The target was a RimJ/RimL-family protein N-acetyltransferase from Jiangella, and the site was a patch made mostly of loops, including the N-terminal segment, with a few strand residues alongside.

Target sequence: MRDAGHTTLVTDRLLLRRPQPDDVEIIYDIYRDPRASEYNPSNLLRDRYGAESLYDSWDSHWRTEGFGYWTVLRHESDRPVGFCGLKYMWFHNDQVTNLFYGFDPTWWGRGLAAEAARAAVDWAAKHLPGVAVVARIRPDNTASQRVAVRAGLNRAEHLDGLGFDGLEWVYVTP

Starting nanobody (VHH): QVQLVESGGGLVQAEGSLRLSCLVSGDVPNMNVMGWYRQAPGKQREFVARIIGEDRTFYADSVRGRFTISKDNSKKTLYLQMGSLQPEDTAVYYCRLELQLSYWGQGTQVTVSS

Modelled complex:
């Protein structure tokens, strides 16, 4: 495929690459921290096997679809700061992608999630034309809502619904 | 088939210099994101330097100011100029290319004697 080299995304501060087995430790470190799961307690990991299961699921999407959630690094480091990306899902009888972002709490407040999410949304606009990008965010999670808006998504109140941890507000690409 | 081959390693006295090269062979769509890593005996592989595009360069704190990463797209070669070498820089140095998959070279040994 001629496009194999475009699945790594580069921003001003960040490198987004396909997850690798060594990233399981970072998945576990982030999602064992209760701060990272404050608004979605069902995401809290109790052990490393949960992180391995997440990685396997993420890698499966990469294998079958050629894209997925990216491991996010700063340019000057190889220790990931978080994850951000897209996975296909069915939503209100349409195939869309779900926008995901989850970052190490020690890196919050620096605009990194918004920068990564924007790169993912721009990638989708170019490579998945006609497929909406959707974020589903708890109403109290105002930081995550700001990330979705900065990534170019708009509030879509008519699509709101219940998720596993309660009511979710929906943001969608235009 | 993509292959990366490092060269230029060797034995050098402390405060000395070496230049490492990494030849990229095969049909690659780009060389946009490349880097150098190293692994000392008994330690995990660690990041050394990264180059993005033609001239955006980034360095680990331990080598900033002493090492310079560069590349020559026409020769399909990545370079690492290492100066002010210290015994703790002793390691196998690896070249890496980021495409959909990450490609690694086999490494070149750098040994810095005190």
């Amino acid at each position: 495929m001629r496009d194999a080299g475009h699945t790594t995304l580069v921003t001003d501060r960040l490198l987004l690459r396909r997850p690798q087995p060594d990233d399981v430790e970072i998945i576990y470190d982030i999602y064992r921290d209760p701060r990272a799961s404050e608004y979605n307690p069902s995401n809290l990991l109790r052990d490393r096997y949960g992180a391995e299961s997440l990685y396997d699921s993420w890698d499966s999407h990469w294998r079958t679809e050629g894209f997925g959630y990216w491991t996010v690094l700063r340019h000057e480091s190889d220790r990931p700061v978080g994850f951000c990306g897209l996975k296909y899902m069915w939503f209100h009888n349409d195939q869309v992608t779900n926008l995901f972002y989850g970052f190490d709490p020690t890196w919050w407040g620096r605009g990194l999630a918004a920068e990564a999410a924007r790169a993912a949304v721009d990638w989708a606009a170019k490579h998945l034309p006609g497929v909406a990008v959707v974020a589903r965010i708890r109403p109290d999670n105002t930081a995550s809502q700001r990330v979705a808006v900065r990534a170019g998504l708009n509030r879509a109140e008519h699509l709101d619904g219940l998720g596993f941890d309660g009511l979710e507000w929906v943001y969608v690409t235009p | 088939q993509v292959q990366l081959v490092e060269s230029g390693g060797g034995l050098v006295q402390a405060e000395g210099s070496l230049r490492l090269s990494c030849l990229v062979s095969g049909d690659v769509p780009n060389m946009n994101v490349m880097g150098w890593y190293r692994q000392a005996p008994g330690k995990q592989r660690e990041f050394v330097a990264r180059i993005i595009g033609e001239d955006r360069t980034f360095y680990a704190d331990s080598v900033r100011g002493r090492f310079t990463i560069s590349k020559d797209n026409s020769k399909k070669t990545l370079y690492l100029q290492m100066g002010s070498l210290q015994p703790e820089d002793t390691a196998v140095y690896y070249c890496r290319l980021e495409l959909q998959l990450s490609y690694w070279g086999q490494g070149t040994q750098v040994t810095v004697s005190s």

Every structure and outcome below is a model's prediction rather than a measurement, so real binding may differ. Numbering runs sequentially along each chain, not by an antibody scheme, and residues are the nanobody's unless marked as the target's.

In the starting model, R50 of CDR2 lay against target L15, hydrogen-bonded to the backbone of target H75 and S77, and formed a salt bridge with target D78. Framework residues Y37 and F47 and CDR2 residues I52, R56 and F58 gathered around the same loop. V33 of CDR1 also met target L15. In CDR3, L99 and Q100 ran along the target's N-terminal segment, while R96 sat near target R17. Each mutant was made from, and compared with, the best design at that point, the incumbent.

N32F/Q100N was predicted to be roughly neutral, so the starting design remained the incumbent. In CDR1, F32 turned a glancing contact with target V10 into proper packing. In CDR3, the shorter N100 lost the backbone hydrogen bond to target A4 and only grazed target T7 and R18. A gain may have offset a loss, but neither mutation was tested alone.

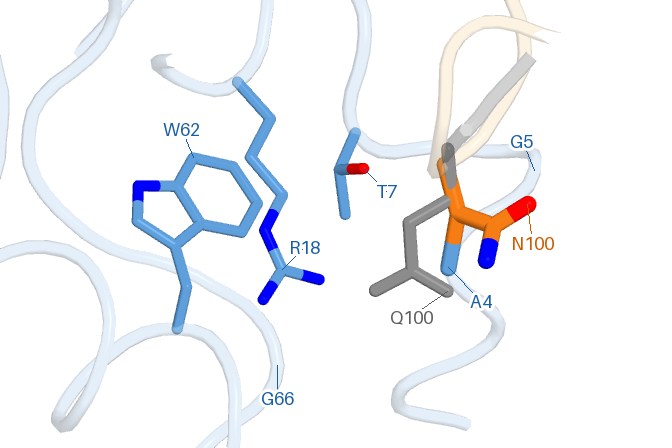
Q100N near target A4, T7 and R18, with the old side chain in gray, the new one in orange and target residues in blue. These views use one predicted model apiece and draw its polar contacts as dashes; only those that persist from model to model count as bonds in the text.

I52V/L101H was predicted to bind better and became the incumbent. The smaller V52 kept isoleucine's packing on target V10 and H75. In CDR3, L101 had only brushed target R18, whereas H101 made a backbone hydrogen bond to target D3. That bond may have outweighed the loss of R56's hydrogen bond to target H75, although the credit could not be assigned to either mutation.

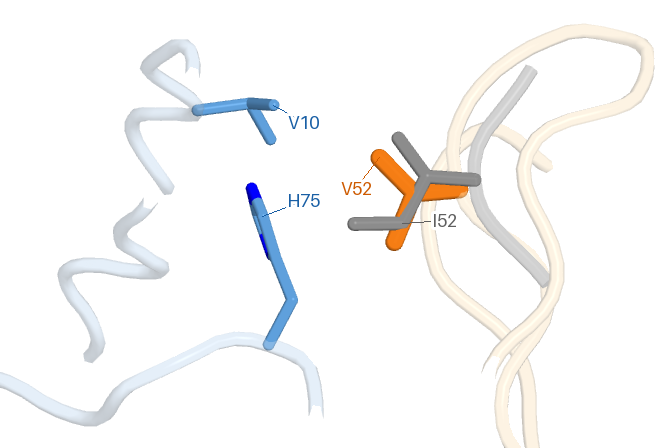
I52V beside target V10 and H75.

With F58Y, predicted affinity was lower, and the mutation was dropped. Both rings rested on target H75 and E76, so the contacts did not explain the result. The added hydroxyl may have been costly to bury without a partner.

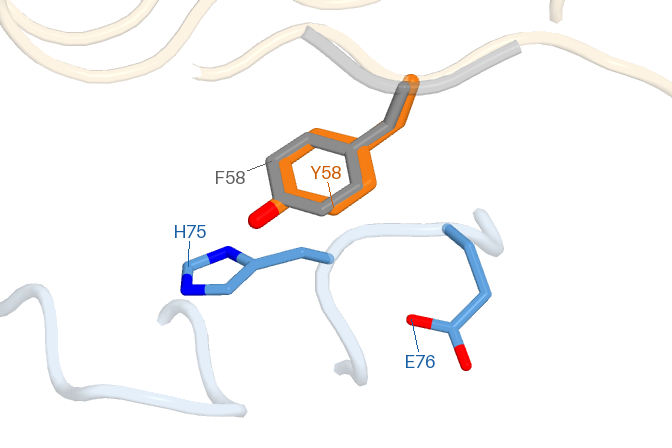
F58Y beside target H75 and E76.

Y59R was predicted to be beneficial and was carried forward. This CDR2 tyrosine had scarcely reached target E76, and the arginine had no consistent target contact. Elsewhere, F47 regained its packing on target S77, and Q100 picked up a hydrogen bond to target R18. The benefit was presumably indirect, perhaps a small shift in pose or a longer-range attraction to the target's acidic loop.

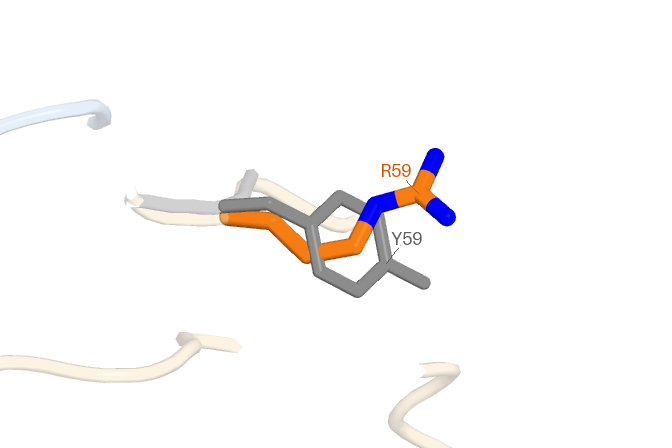
Y59R, with no target residue close enough to be drawn.

R96I made the nanobody far less likely to bind, by the model, and was discarded. Although R96 sat close to the like charge of target R17, it also hydrogen-bonded to target Q20 in the incumbent. Isoleucine made no lasting contact. Y37's hydrogen bond and R50's salt bridge to target D78 both disappeared, as did E98's packing on target R17, suggesting that the arginine helped organize its surroundings.

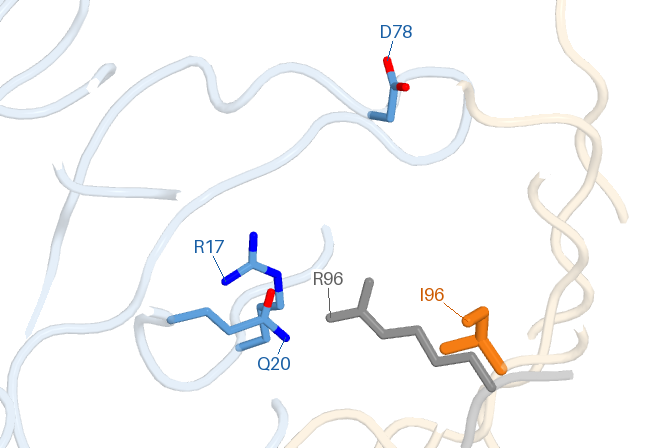
R96I with target R17, Q20 and D78.

R96L was predicted to be strongly deleterious and was also rejected. Leucine could not replace the hydrogen bond to target Q20 and found no other steady partner. R50's salt bridge and E98's packing were lost again, along with Q100's bond to target R18. Changing the branching of the hydrophobic side chain did not help, which pointed to a need for arginine's reach or polar tip.

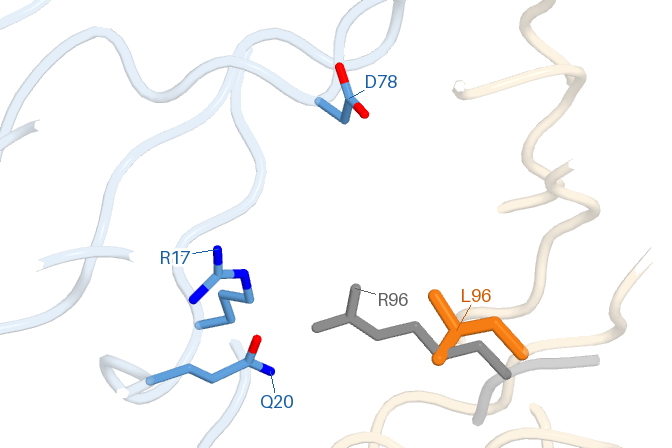
R96L with target R17, Q20 and D78.

E98F gave a much higher predicted affinity and became the incumbent. At this CDR3 position, glutamate had packed only against target R17, while phenylalanine spanned target T8, L15 and R17. An acid might seem the natural partner for arginine, but an aromatic ring can lie against it and cover neighboring nonpolar surface too, which probably explained the gain. N30 also acquired a hydrogen bond to the backbone of target G5, and Q100 settled against target G66, though S102 lost its bond to target Q20.

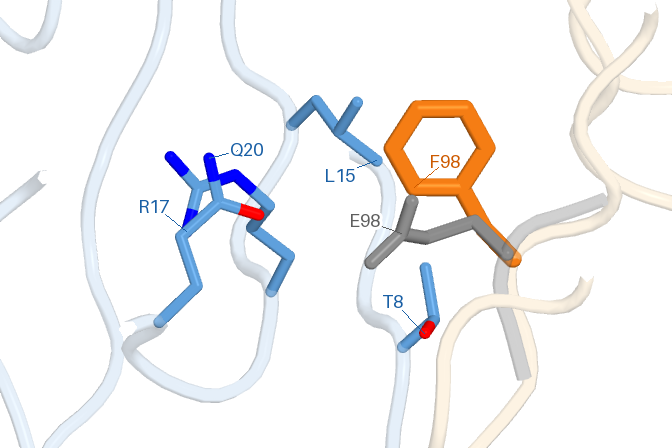
E98F among target T8, L15, R17 and Q20.

The L99E mutant was predicted to bind far worse, so leucine stayed. Glutamate preserved the backbone hydrogen bond to target T8 but gave up leucine's packing on target D3 and G5. N30, F98 and Q100 also lost contacts with that segment. Placing a carboxylate near the acidic target D3 plausibly added repulsion to the cost of lost packing.

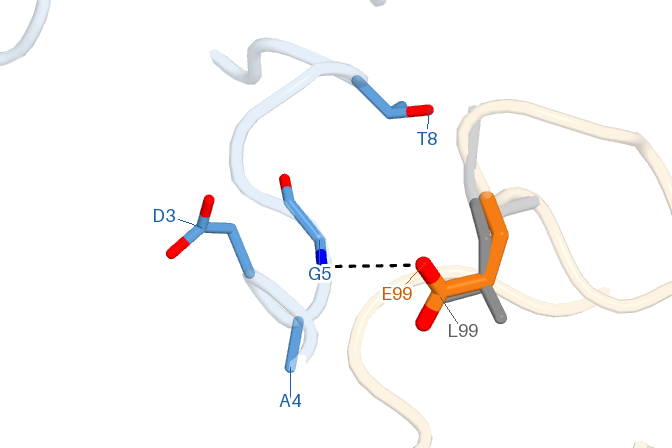
L99E alongside target D3, A4, G5 and T8.

N30L/R50S was far less likely to bind, by the model, and was not kept. It removed N30's hydrogen bond to target G5 together with the arginine that engaged target L15, H75, S77 and D78. The model could no longer place the nanobody reliably, so there were no new contacts to interpret. R50 had more to lose, but this pair could not apportion the blame.

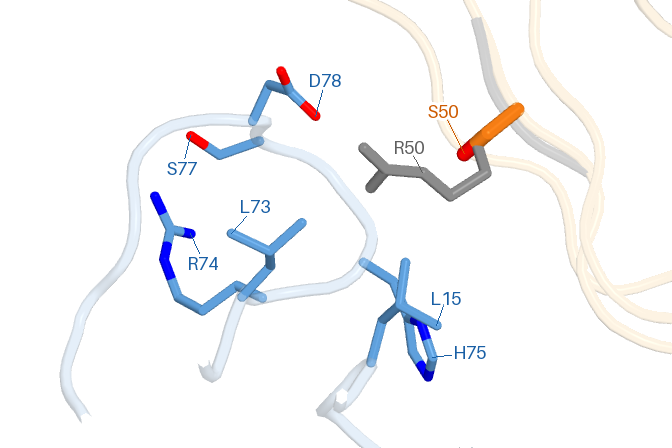
R50S laid onto the incumbent's pose, near target L15, H75, S77 and D78.

Y103N was predicted to be deleterious and was set aside. This CDR3 tyrosine had both packed against and hydrogen-bonded to target D3, which the much shorter asparagine hardly reached. D27's salt bridge to target R2 also went, as did F98's packing on target T8 and L99's on target G5. The ring may have helped hold the target's N-terminal segment in place.

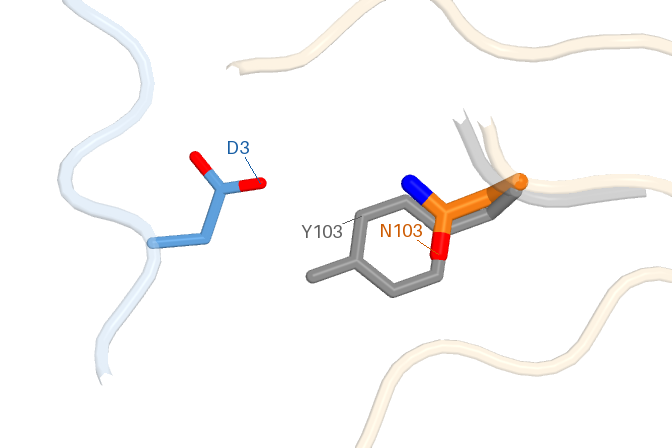
Y103N next to target D3.

For F98I/Q100D, predicted affinity was lower, and the incumbent stood. I98 still touched target R17 but no longer covered target T8 or L15. Q100 had by then been hydrogen-bonding to target D3, R18 and G66 and resting on target W62 and G66, whereas D100 packed only on target T7. New interactions of R50 with target R74 and R96 with target D78 evidently did not compensate. Either mutation, or both, could have been responsible.

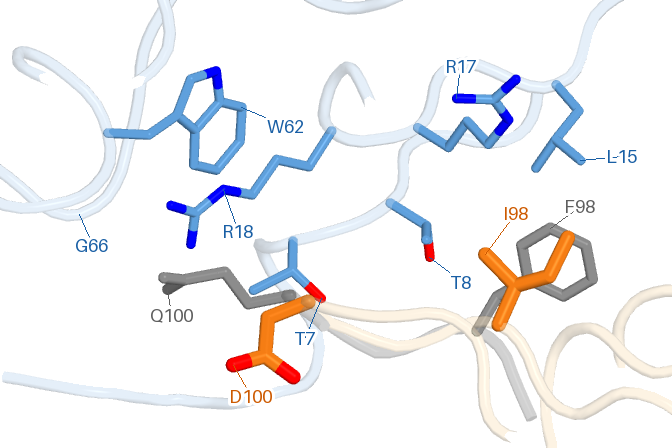
F98I/Q100D with target T7, T8, L15, R17, R18, W62 and G66.

R50Y was predicted to bind much worse and was rejected. As with the pair containing R50S, no trustworthy pose emerged, but here position 50 had changed alone. Tyrosine offered bulk without the positive charge suited to target D78 or the hydrogen-bond donors to engage both target H75 and S77. Those features of arginine appeared central to anchoring the loop.

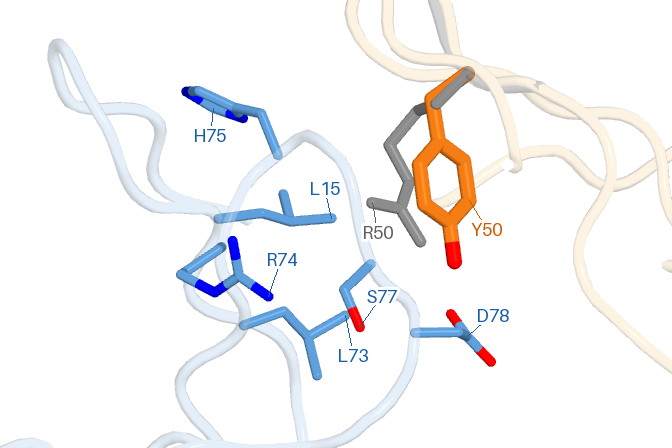
R50Y laid onto the incumbent's pose, near target L15, H75, S77 and D78.

H101E left predicted affinity essentially unchanged, so histidine was retained. Glutamate kept the backbone hydrogen bond to target D3 and added a salt bridge to target R18. Meanwhile, Q100 lost its hydrogen bonds to that arginine and to the backbone of target G66. The new salt bridge seemed merely to replace interactions that a neighbor had already provided.

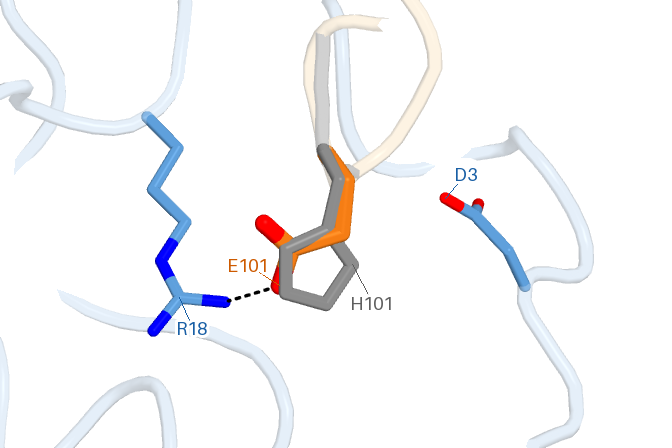
H101E with target D3 and R18.

The model rated Q100E less likely to bind, and glutamine stayed. The two side chains are nearly the same size, but glutamate cannot donate a hydrogen bond. E100 abandoned target D3, R18, W62 and G66 for packing and a backbone hydrogen bond with target A4, while D27, P29 and N30 in CDR1 lost contacts with the target's N-terminal segment. The neutral amide apparently suited this spot better than an acid, even with target R18 nearby.

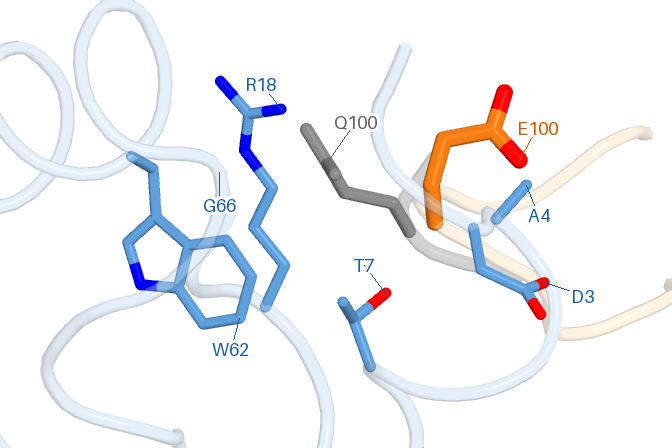
Q100E among target D3, A4, R18, W62 and G66.

With R96M, predicted affinity was far lower, and the mutant was discarded. Methionine is long and unbranched, yet it neither replaced the bond to target Q20 nor held any other target contact. R50 gained a hydrogen bond to the backbone of target R74, but D27, P29 and N30 lost contacts with target R2, A4 and G5. A flexible chain without arginine's charged end seemed insufficient.

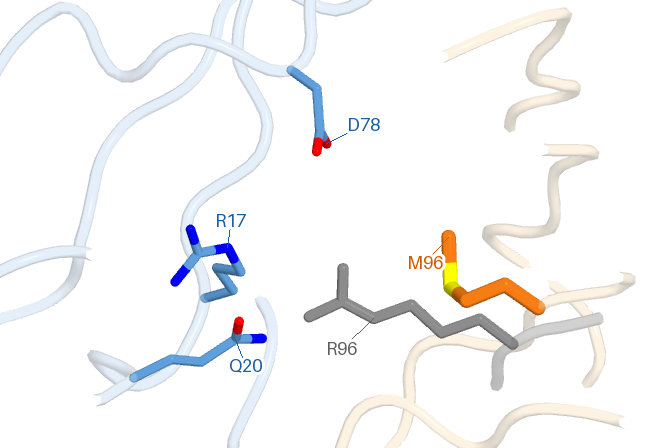
R96M with target R17, Q20 and D78.

H101V was predicted to be deleterious and was not adopted. Valine kept the backbone bond to target D3 and added packing on target R18, but F98, L99 and Q100 lost their packing on target T8, G5 and G66, respectively. Since glutamate had been tolerated here, valine's β-branching or hydrophobicity may have disturbed the shape of CDR3.

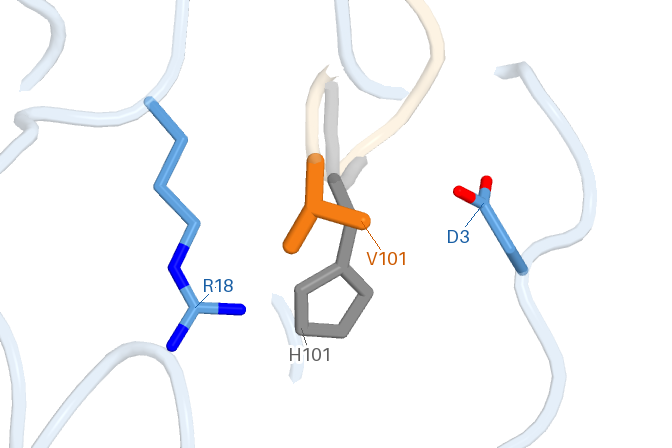
H101V with target D3 and R18.

R96L, now made in the incumbent carrying F98, was again predicted to bind far worse and was dropped. Leucine lost the bond to target Q20 and made no stable contact of its own. R56 and L99 gained contacts with target D12 and T7, but D27's salt bridge went, along with F47's packing on target S77 and F98's on target T8. The nearby aromatic ring had not made the arginine dispensable.

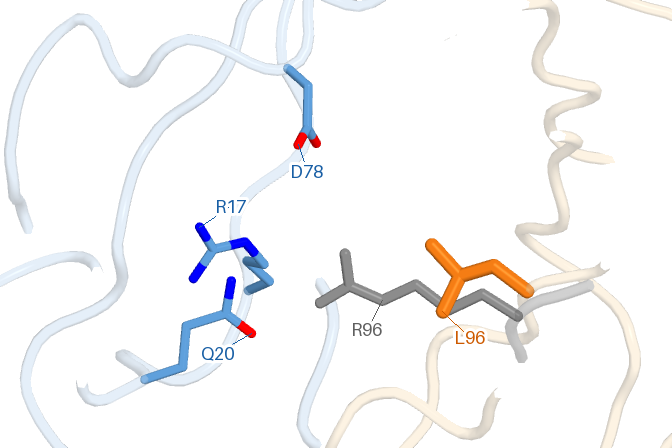
R96L in the F98 background, with target R17, Q20 and D78.

The best design overall was the incumbent established by E98F. It carried I52V/Y59R/E98F/L101H and was predicted to bind far better than the starting nanobody, with a confidently modelled interface.

Final sequence: QVQLVESGGGLVQAEGSLRLSCLVSGDVPNMNVMGWYRQAPGKQREFVARIVGEDRTFRADSVRGRFTISKDNSKKTLYLQMGSLQPEDTAVYYCRLFLQHSYWGQGTQVTVSS

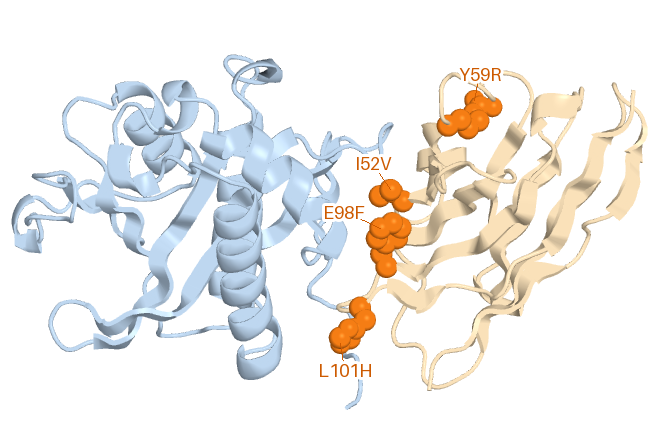
The final complex, with the target in pale blue, the nanobody in pale orange and the side chains that differ from the start as orange spheres.

Taken together, the predictions favored a binder that held both the target's H75–D78 loop and its N-terminal segment. At the loop, they favored arginine at 50, paired with target D78 and the adjacent backbone, and phenylalanine over tyrosine at 58. Y37 and F47 also lined this patch but were never varied. Valine fitted at 52, and arginine at 59 helped without a steady contact.

In CDR3, the predictions favored arginine at 96 despite the neighboring positive charge, an aromatic ring at 98 across target T8, L15 and R17, leucine at 99, a neutral amide at 100 and tyrosine at 103 against target D3. Position 101 bonded through its backbone and accepted histidine or glutamate more readily than valine. The changes to avoid, by the model, were replacing R50, putting an aliphatic side chain or methionine at 96, introducing acids at 99 or 100, and shortening the side chain at 103.